# Mutational analysis of an antibody Fv designed against a Myxococcota SCP2 domain-containing protein

The starting design was an antibody Fv set against a largely helical surface of an SCP2 domain-containing protein from Myxococcota. All structures and binding effects described here were predicted by computation, and none was measured experimentally.

Target sequence: MPDPKTDFEKNLPEKISSDPDNAKSIDAVFLFKISGDEGGTWTVNCKDDPGVKEGESGDPDCTLELTSEDWQTISDNPSSAMQLYFQGKLKVSGDAMKATKLQQLLG

Starting design: VH: QVQLQQSGGGLVQPGGSMKIFCAASGFTEGILVYDWVRQSPEKGLEWVAEIQPGIMGTETYYAESVKGRFTITRDDSKSRMSLQMNSLRAEDTGIYYCSGREPESDYWGQGTTVTVSS VL: DIQLTQTPLSLPVSLGDQASISCRSSQSLVFDDGVTLFHWYLQKPGQSPKLLIYKVSNRASGVPDRFSGSGSGTDFTLKISSVEAEDLGVYFCSQTYDPWTFGGGTKLEIK

This is the structural model for those sequences.
Amino acid sequence: MPDPKTDFEKNLPEKISSDPDNAKSIDAVFLFKISGDEGGTWTVNCKDDPGVKEGESGDPDCTLELTSEDWQTISDNPSSAMQLYFQGKLKVSGDAMKATKLQQLLG
Amino acid sequence: QVQLQQSGGGLVQPGGSMKIFCAASGFTEGILVYDWVRQSPEKGLEWVAEIQPGIMGTETYYAESVKGRFTITRDDSKSRMSLQMNSLRAEDTGIYYCSGREPESDYWGQGTTVTVSS
Amino acid sequence: DIQLTQTPLSLPVSLGDQASISCRSSQSLVFDDGVTLFHWYLQKPGQSPKLLIYKVSNRASGVPDRFSGSGSGTDFTLKISSVEAEDLGVYFCSQTYDPWTFGGGTKLEIK
């Protein structure tokens, strides 16, 4: 089971570096704020400097806030994201349509 | 701020086809989900179709009463969505509303009348 | 599908009265996190529906505090503490689990 720290510090950087043009096609910078166990704050650049940085950096196009438990729920079943969004458990601010393109990276 | 402007509609014979449209303006980048909801004196408010983002593009959902006959589509670059209605029946008569939904708010168009009659 | 049954169908009032509208769900809407996707809408004459209360008890932006929602499980209530002329119209309950469904409506009208 992926935890947020492993995903943001290992899996996602590897995915981005293996195909930077796929990441750039998303054309957005995302700020993730994950609360709870193995949580943290990460910036995922899918625009001009593809990669993942710890902490808040740049001017994010979209900010996503959720718990580590809900991150795991989405990782196990990506279709759950829309329900969590309407429940207010996945908070998305900024350009929410850009966030839906993260599937091409996280999948 | 967010405004949904509807167009299309009118009179059509049973078995005919019609396309209706919904255009969003304002701060629309936060609206992921669009729906069509229709209203008639006989059935009140009745959800018809929904379009939302999905894994390999958009995902669409339809009420059983319209499945196979209606197709919802969206063009996010133009903040526009449409409903193609085929094989129309008298029971499809009503006022059709488009709706854009967010977790704490929603936006509704002004409604457009579709009349299916001989 | 989840069916919503509203009572009463018509609610005649005088301005200043308290009003109460009930909605019953055919299935319990209780889920693990306590968040219930149950909502109230107001449709004023000649207008489209407008979100009034979301997630049982949260007032939408611009909705006066004389409106309150409550309930859980299968039973939900909308209350208006002192009816004003702008409150007249048809109230619909709604749930946004799959598929989205609406109650039959309650017409709030002057006696």

Antibody residues are labelled heavy or light, and numbering runs sequentially along each chain. In CDR-H1, heavy L32 lay among target M82, Y85, A96, M97 and T100, while the backbones of heavy E29 and G30 hydrogen-bonded to target A96 and Y85, respectively. Heavy V33, R101 and P103 gathered around target F86, and heavy P53 in CDR-H2 met target M82, M97 and T100. Light D33 formed a salt bridge with target K89, light V35 rested on target Q87, and light K55 hydrogen-bonded to the target F86 backbone.

Each candidate was made from, and compared with, the best design so far, termed the parent.

## Heavy P103V

Heavy P103V, in CDR-H3, had an essentially neutral predicted effect and was not kept. Valine lay against target Y85 and F86 as proline had, suggesting that either small nonpolar side chain suited these rings. Elsewhere, heavy Q52 gained contact with target M82, while CDR-H1 lost its backbone hydrogen bonds to target A96 and Y85.

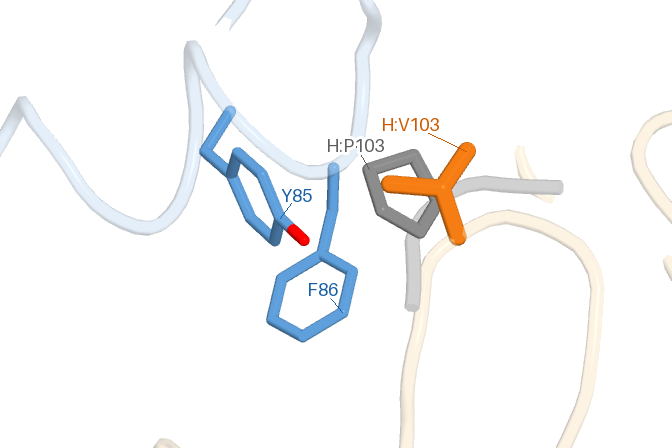
Heavy P103V beside target Y85 and F86, with the old side chain in gray, the new one in orange and target residues in blue. Only one of the repeated predictions is pictured each time, with dashes for its possible hydrogen bonds; only those that persist from model to model count as bonds in the text.

## Heavy I31G/L32F

The CDR-H1 candidate heavy I31G/L32F came out behind in the prediction. Heavy I31 had only grazed target M97, whereas heavy L32 had occupied the mostly nonpolar patch around target M82 and Y85. The candidate could not be placed reliably, so its contacts were unknown. Glycine may have loosened the loop, or phenylalanine may have crowded the patch.

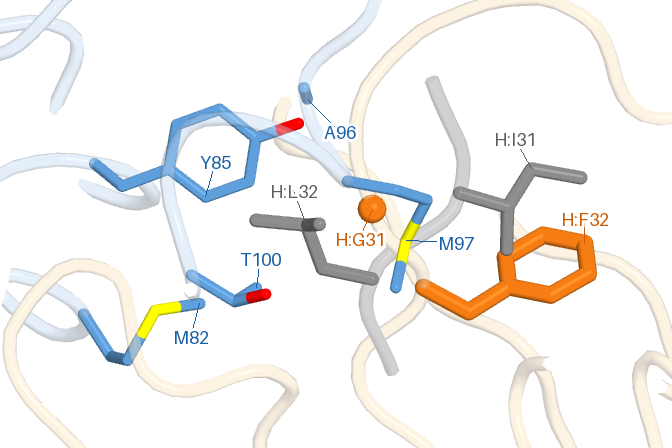
Heavy I31G/L32F with target M82, Y85, A96, M97 and T100.

## Heavy M56R/G57I

Heavy M56R/G57I gave a better predicted binder and became the parent. Neither original CDR-H2 residue had engaged the target consistently. Arginine now lay along target I74, P78 and L106 and hydrogen-bonded to the L106 backbone, a role suited to its long aliphatic stem and polar tip. Isoleucine also met target P78.

The Fv shifted as well: heavy I31 reached target Y85 and V92, while heavy E29 and G30 gave up their backbone hydrogen bonds. This comparison alone could not divide the gain between the mutations.

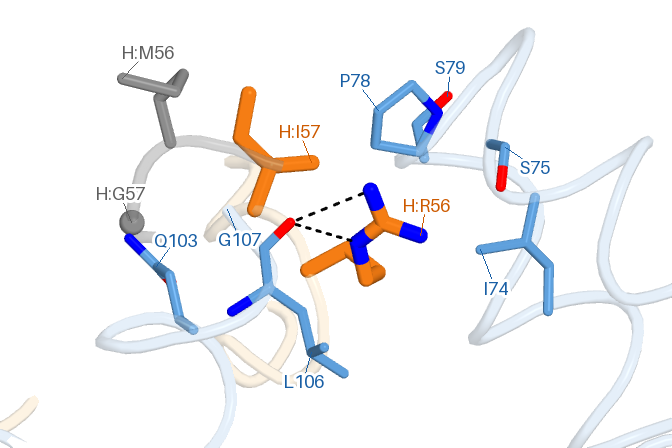
Heavy M56R/G57I near target I74, S75, P78 and L106, with the earlier binder superimposed on the new pose.

## Heavy I31D

The predicted effect of heavy I31D was strongly negative. In the parent, this isoleucine contacted target Y85, V92, A96 and T100, and its backbone hydrogen-bonded to Y85. No dependable pose emerged with aspartate. A plausible cause was the cost of removing water from a carboxylate on a largely nonpolar surface.

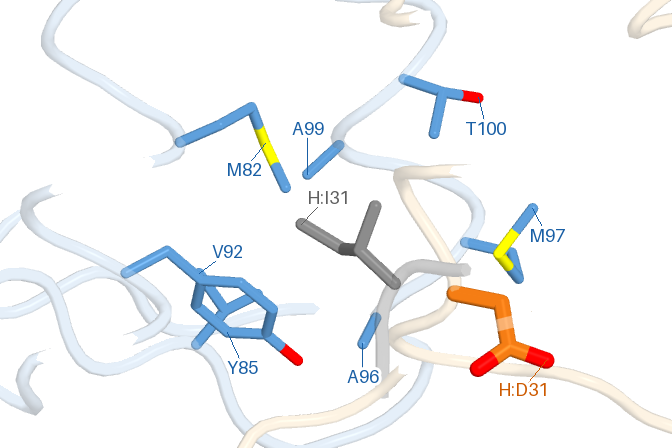
Heavy I31D overlaid on the parent's pose, among target Y85, V92, A96 and T100.

## Heavy P53L

Heavy P53L, in CDR-H2, came out ahead in the prediction and was carried forward. Proline had contacted target M82 and T100, whereas leucine kept T100 and reached target M97. Heavy E29 returned to target D95 and formed backbone hydrogen bonds with target A96 and M97, while heavy I31 withdrew from target Y85 and V92. Leucine's longer nonpolar side chain may have suited the methionine, although releasing proline's backbone constraint could also have helped.

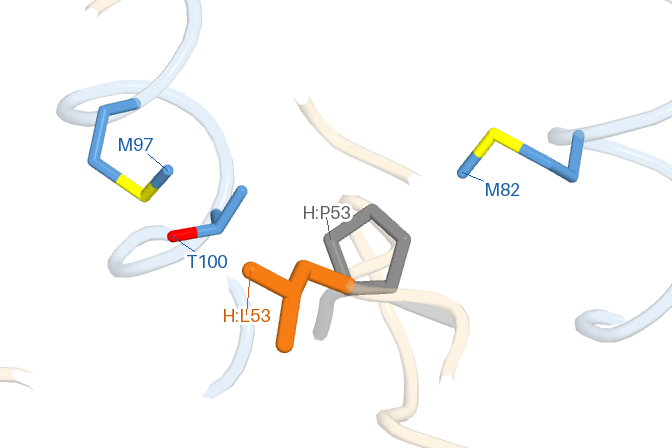
Heavy P53L with target M82, M97 and T100.

## Heavy E29M

Heavy E29M was about level with the parent in the prediction and was not adopted. Glutamate had rested on target D95, with main-chain hydrogen bonds to target A96 and M97, but methionine only brushed target G94 and A96. Target M97 lost heavy L32 and gained heavy D76 as a neighbour. The glutamate's contacts thus appeared dispensable or readily compensated.

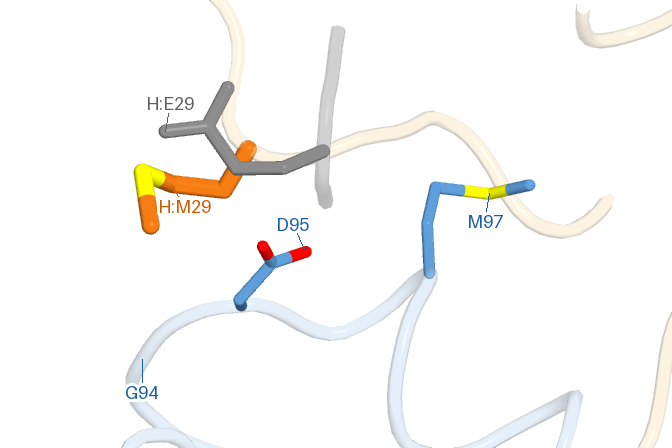
Heavy E29M near target G94, D95 and M97.

## Heavy I55V

Heavy I55V, in CDR-H2, produced a much poorer predicted binder. Valine preserved the contact with target A99 and the backbone hydrogen bond with target Q103, but no longer reached target L64. Since valine is just one carbon smaller, the result suggested that this hydrophobic site needed to be closely filled.

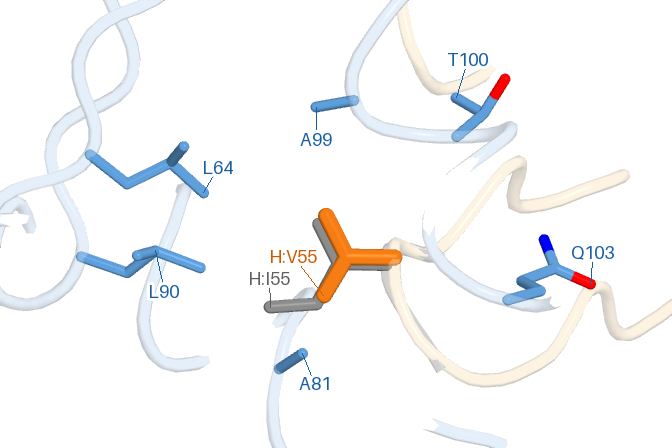
Heavy I55V among target L64, A99 and Q103.

## Heavy R56Q

With heavy R56Q, the predicted effect was negative. Glutamine stayed against target P78 and L106 but lost target I74 and S75, including arginine's hydrogen bonds to S75 and the L106 backbone. The shorter, neutral side chain apparently could not span the same partners.

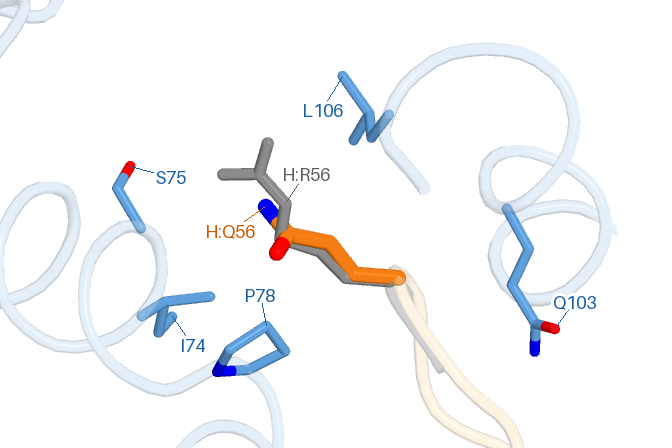
Heavy R56Q with target I74, S75, P78 and L106.

## Heavy R56Q/light F31Q

The combination heavy R56Q/light F31Q came out far behind in the prediction. Heavy Q56 contacted target I74, P78 and L106, again without arginine's hydrogen bonds. In CDR-L1, light F31 had lain against target Q83 and Q87, whereas its replacement made no lasting contact. The deficit exceeded that of heavy R56Q alone, implying that the ring offered these target glutamines a useful flat surface.

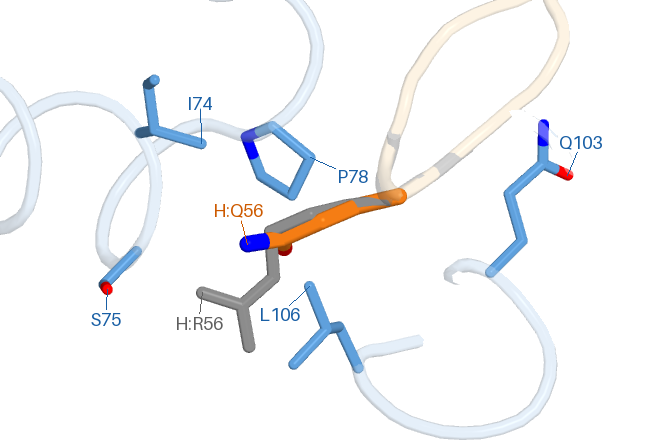
The heavy R56Q site of this candidate, near target I74, S75, P78 and L106.

## Heavy R56L

Heavy R56L was a far poorer predicted binder than the parent. Leucine retained target I74, P78 and L106, but its side chain could not hydrogen-bond to target S75 or the L106 backbone. Heavy I55 gained target L90, and heavy V33 lost target M82. Nonpolar contact alone seemed insufficient to replace the arginine.

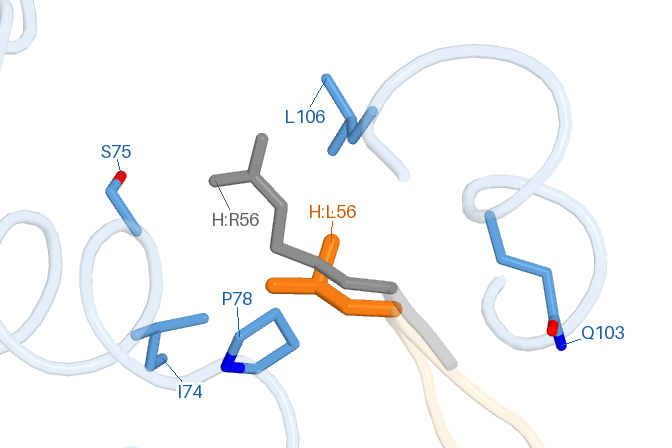
Heavy R56L beside target I74, S75, P78 and L106.

## Heavy E59Y/light V35F

Heavy E59Y/light V35F had a large negative predicted effect. In CDR-H2, tyrosine stayed on target S79, but the hydrogen bond now went to that residue's backbone. In CDR-L1, phenylalanine met target Q87 as valine had, joined by light L37. Meanwhile, heavy G54 lost its hydrogen bond to target Q103, and heavy I55 and R56 lost target L64 and I74, respectively. The added bulk may have unseated CDR-H2, although neither mutation was tested alone.

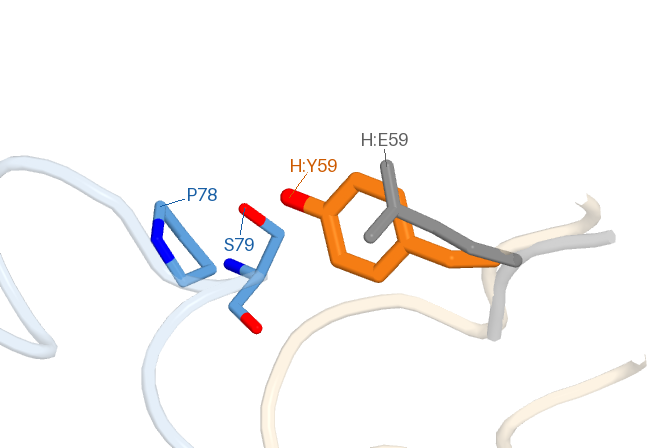
Heavy E59Y with target P78 and S79.

## Heavy L32Y/light D33K

The prediction placed heavy L32Y/light D33K far behind the parent. Tyrosine kept target M82, Y85 and A96 and exchanged target M97 for V92 and T100. Heavy E29 lost its backbone hydrogen bonds, and heavy L53 also left target M97. Light D33 had skimmed target Q87 and K89, whereas lysine found no stable partner. Crowding by the tyrosine, repulsion between the lysine and target K89, or both could have been responsible.

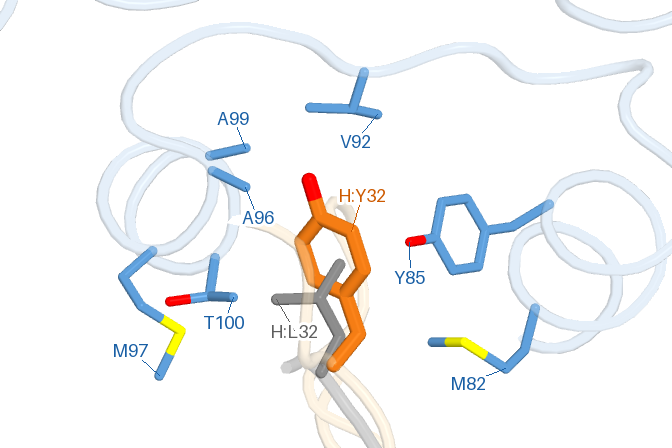
Heavy L32Y among target M82, Y85, V92, A96, M97 and T100.

## Heavy I55L/R56A

Heavy I55L/R56A yielded a much poorer predicted binder. Leucine contacted target L90 and A99, without isoleucine's contact with target L64 or its backbone hydrogen bond with target Q103. Alanine gave up all of the arginine's interactions and merely grazed Q103. Light L37 and K55 gained target Q87, evidently too little to compensate. Both altered branching and truncation could have contributed to the loss.

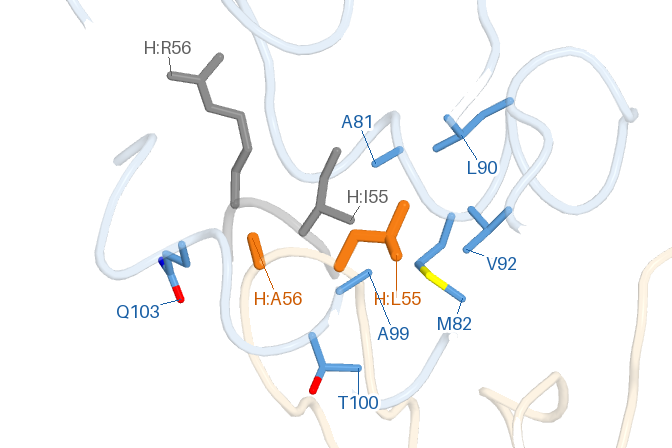
Heavy I55L/R56A near target L90, A99 and Q103.

## Heavy I57G

The reversion heavy I57G left predicted binding about unchanged, and the parent kept its isoleucine. Glycine lost target P78, which heavy I55 now contacted. Among other adjustments, heavy F27 reached target G94 and heavy G54 lost its hydrogen bond to target Q103. This tolerance suggested that the earlier gain from heavy M56R/G57I had come mainly from the arginine.

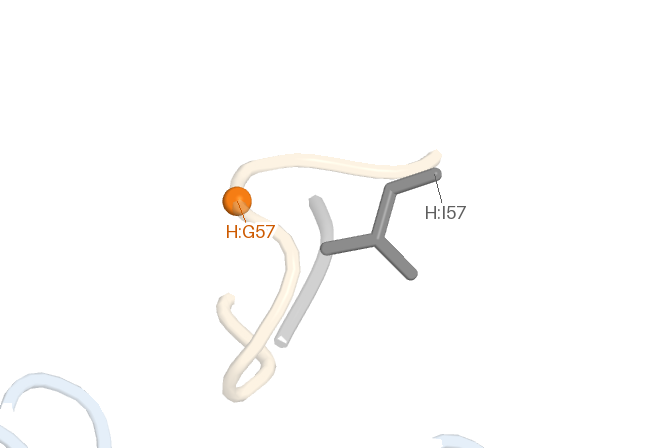
Heavy I57G with the earlier binder superimposed on the new pose and no target residue near enough to be drawn.

## Heavy E29N/I31F

For heavy E29N/I31F, the predicted effect was positive, and both mutations passed into the parent. Asparagine only brushed target D95 and M97, without the backbone hydrogen bonds made by glutamate, and phenylalanine touched target M97 as marginally as isoleucine had. Heavy I55 gained target I74, but heavy L32 and L53 lost target M97, and heavy G30 lost its hydrogen bond to target Y85. These contacts did not explain the improvement, and neither mutation could be credited separately.

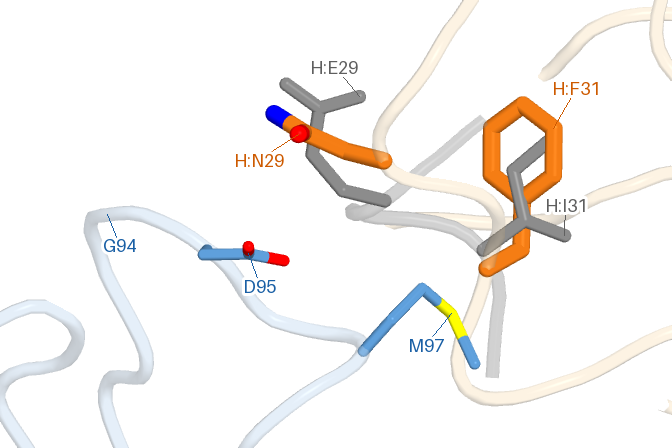
Heavy E29N/I31F beside target G94, D95 and M97.

## Heavy N29Y

Heavy N29Y fell behind the new parent in the prediction. Tyrosine settled against target D95 and M97, which asparagine had scarcely reached, and heavy D76 also gained M97. The added contact therefore brought no net benefit, and the cause of the decline remained unclear.

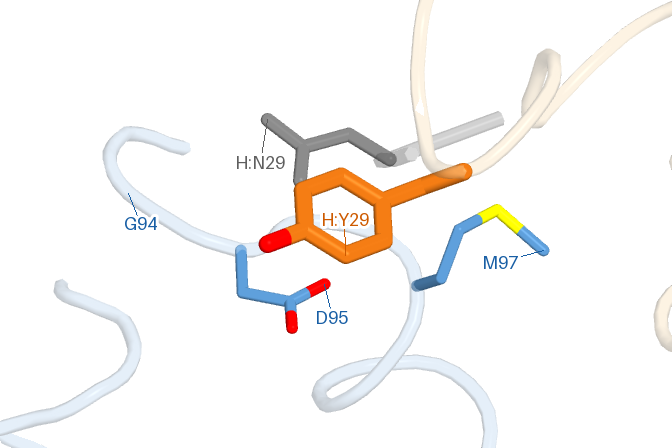
Heavy N29Y with target G94, D95 and M97.

## Heavy G54S/T58A

The CDR-H2 candidate heavy G54S/T58A was a poorer predicted binder. Both original residues had hydrogen-bonded to target Q103, glycine through its backbone. Serine contacted target M82 instead, while alanine, lacking threonine's hydroxyl, bonded to Q103 through its main chain. Disturbed hydrogen bonding around this glutamine was a likely cause, though the share of each mutation was unresolved.

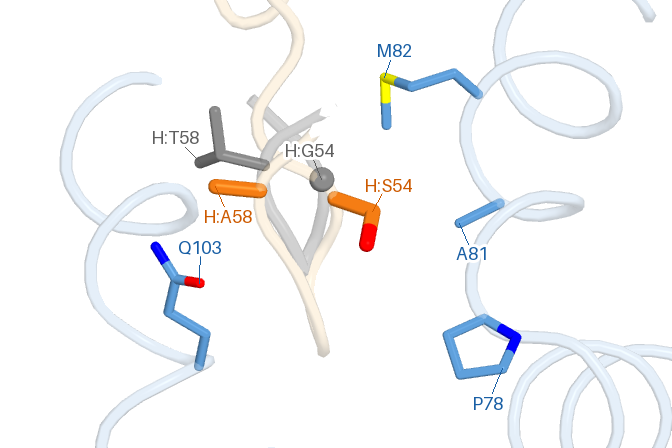
Heavy G54S/T58A near target P78, A81, M82 and Q103.

## Heavy E29N/I31F/P53L/M56R/G57I

The best design overall carried heavy E29N/I31F/P53L/M56R/G57I with an unchanged light chain. Its interface was modelled with confidence, and it was a far better predicted binder than the starting Fv.

Final design: VH: QVQLQQSGGGLVQPGGSMKIFCAASGFTNGFLVYDWVRQSPEKGLEWVAEIQLGIRITETYYAESVKGRFTITRDDSKSRMSLQMNSLRAEDTGIYYCSGREPESDYWGQGTTVTVSS VL: DIQLTQTPLSLPVSLGDQASISCRSSQSLVFDDGVTLFHWYLQKPGQSPKLLIYKVSNRASGVPDRFSGSGSGTDFTLKISSVEAEDLGVYFCSQTYDPWTFGGGTKLEIK

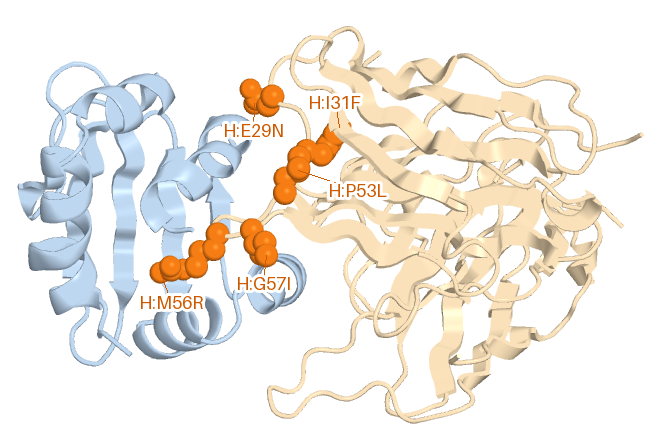
The final complex, with the target in pale blue, the Fv in pale orange and side chains that differ from the start as orange spheres.

The predictions favored an interface anchored by CDR-H2. At heavy 56 they preferred arginine, which combined nonpolar contact along target I74, P78 and L106 with hydrogen bonds to target S75 and the L106 backbone. They also preferred isoleucine at heavy 55, leucine over proline at heavy 53, and the pairing of heavy G54 and T58 around target Q103. Heavy 57 tolerated either isoleucine or glycine.

Around target M82, Y85 and F86, the favored design used moderately sized nonpolar residues: heavy L32, V33 and P103, the last replaceable by valine. Light F31 supplied an aromatic face to target Q83 and Q87, and light D33 an acidic partner to target K89. Heavy N29 and F31 were favored together despite little direct contact.

The predictions argued against shortening heavy 55, removing the long hydrogen-bonding side chain at heavy 56, and placing aspartate at heavy 31 or tyrosine at heavy 29. Aromatic residues at heavy 32, heavy 59 or light 35, and lysine at light 33, were also disfavored, although each was examined only alongside another mutation.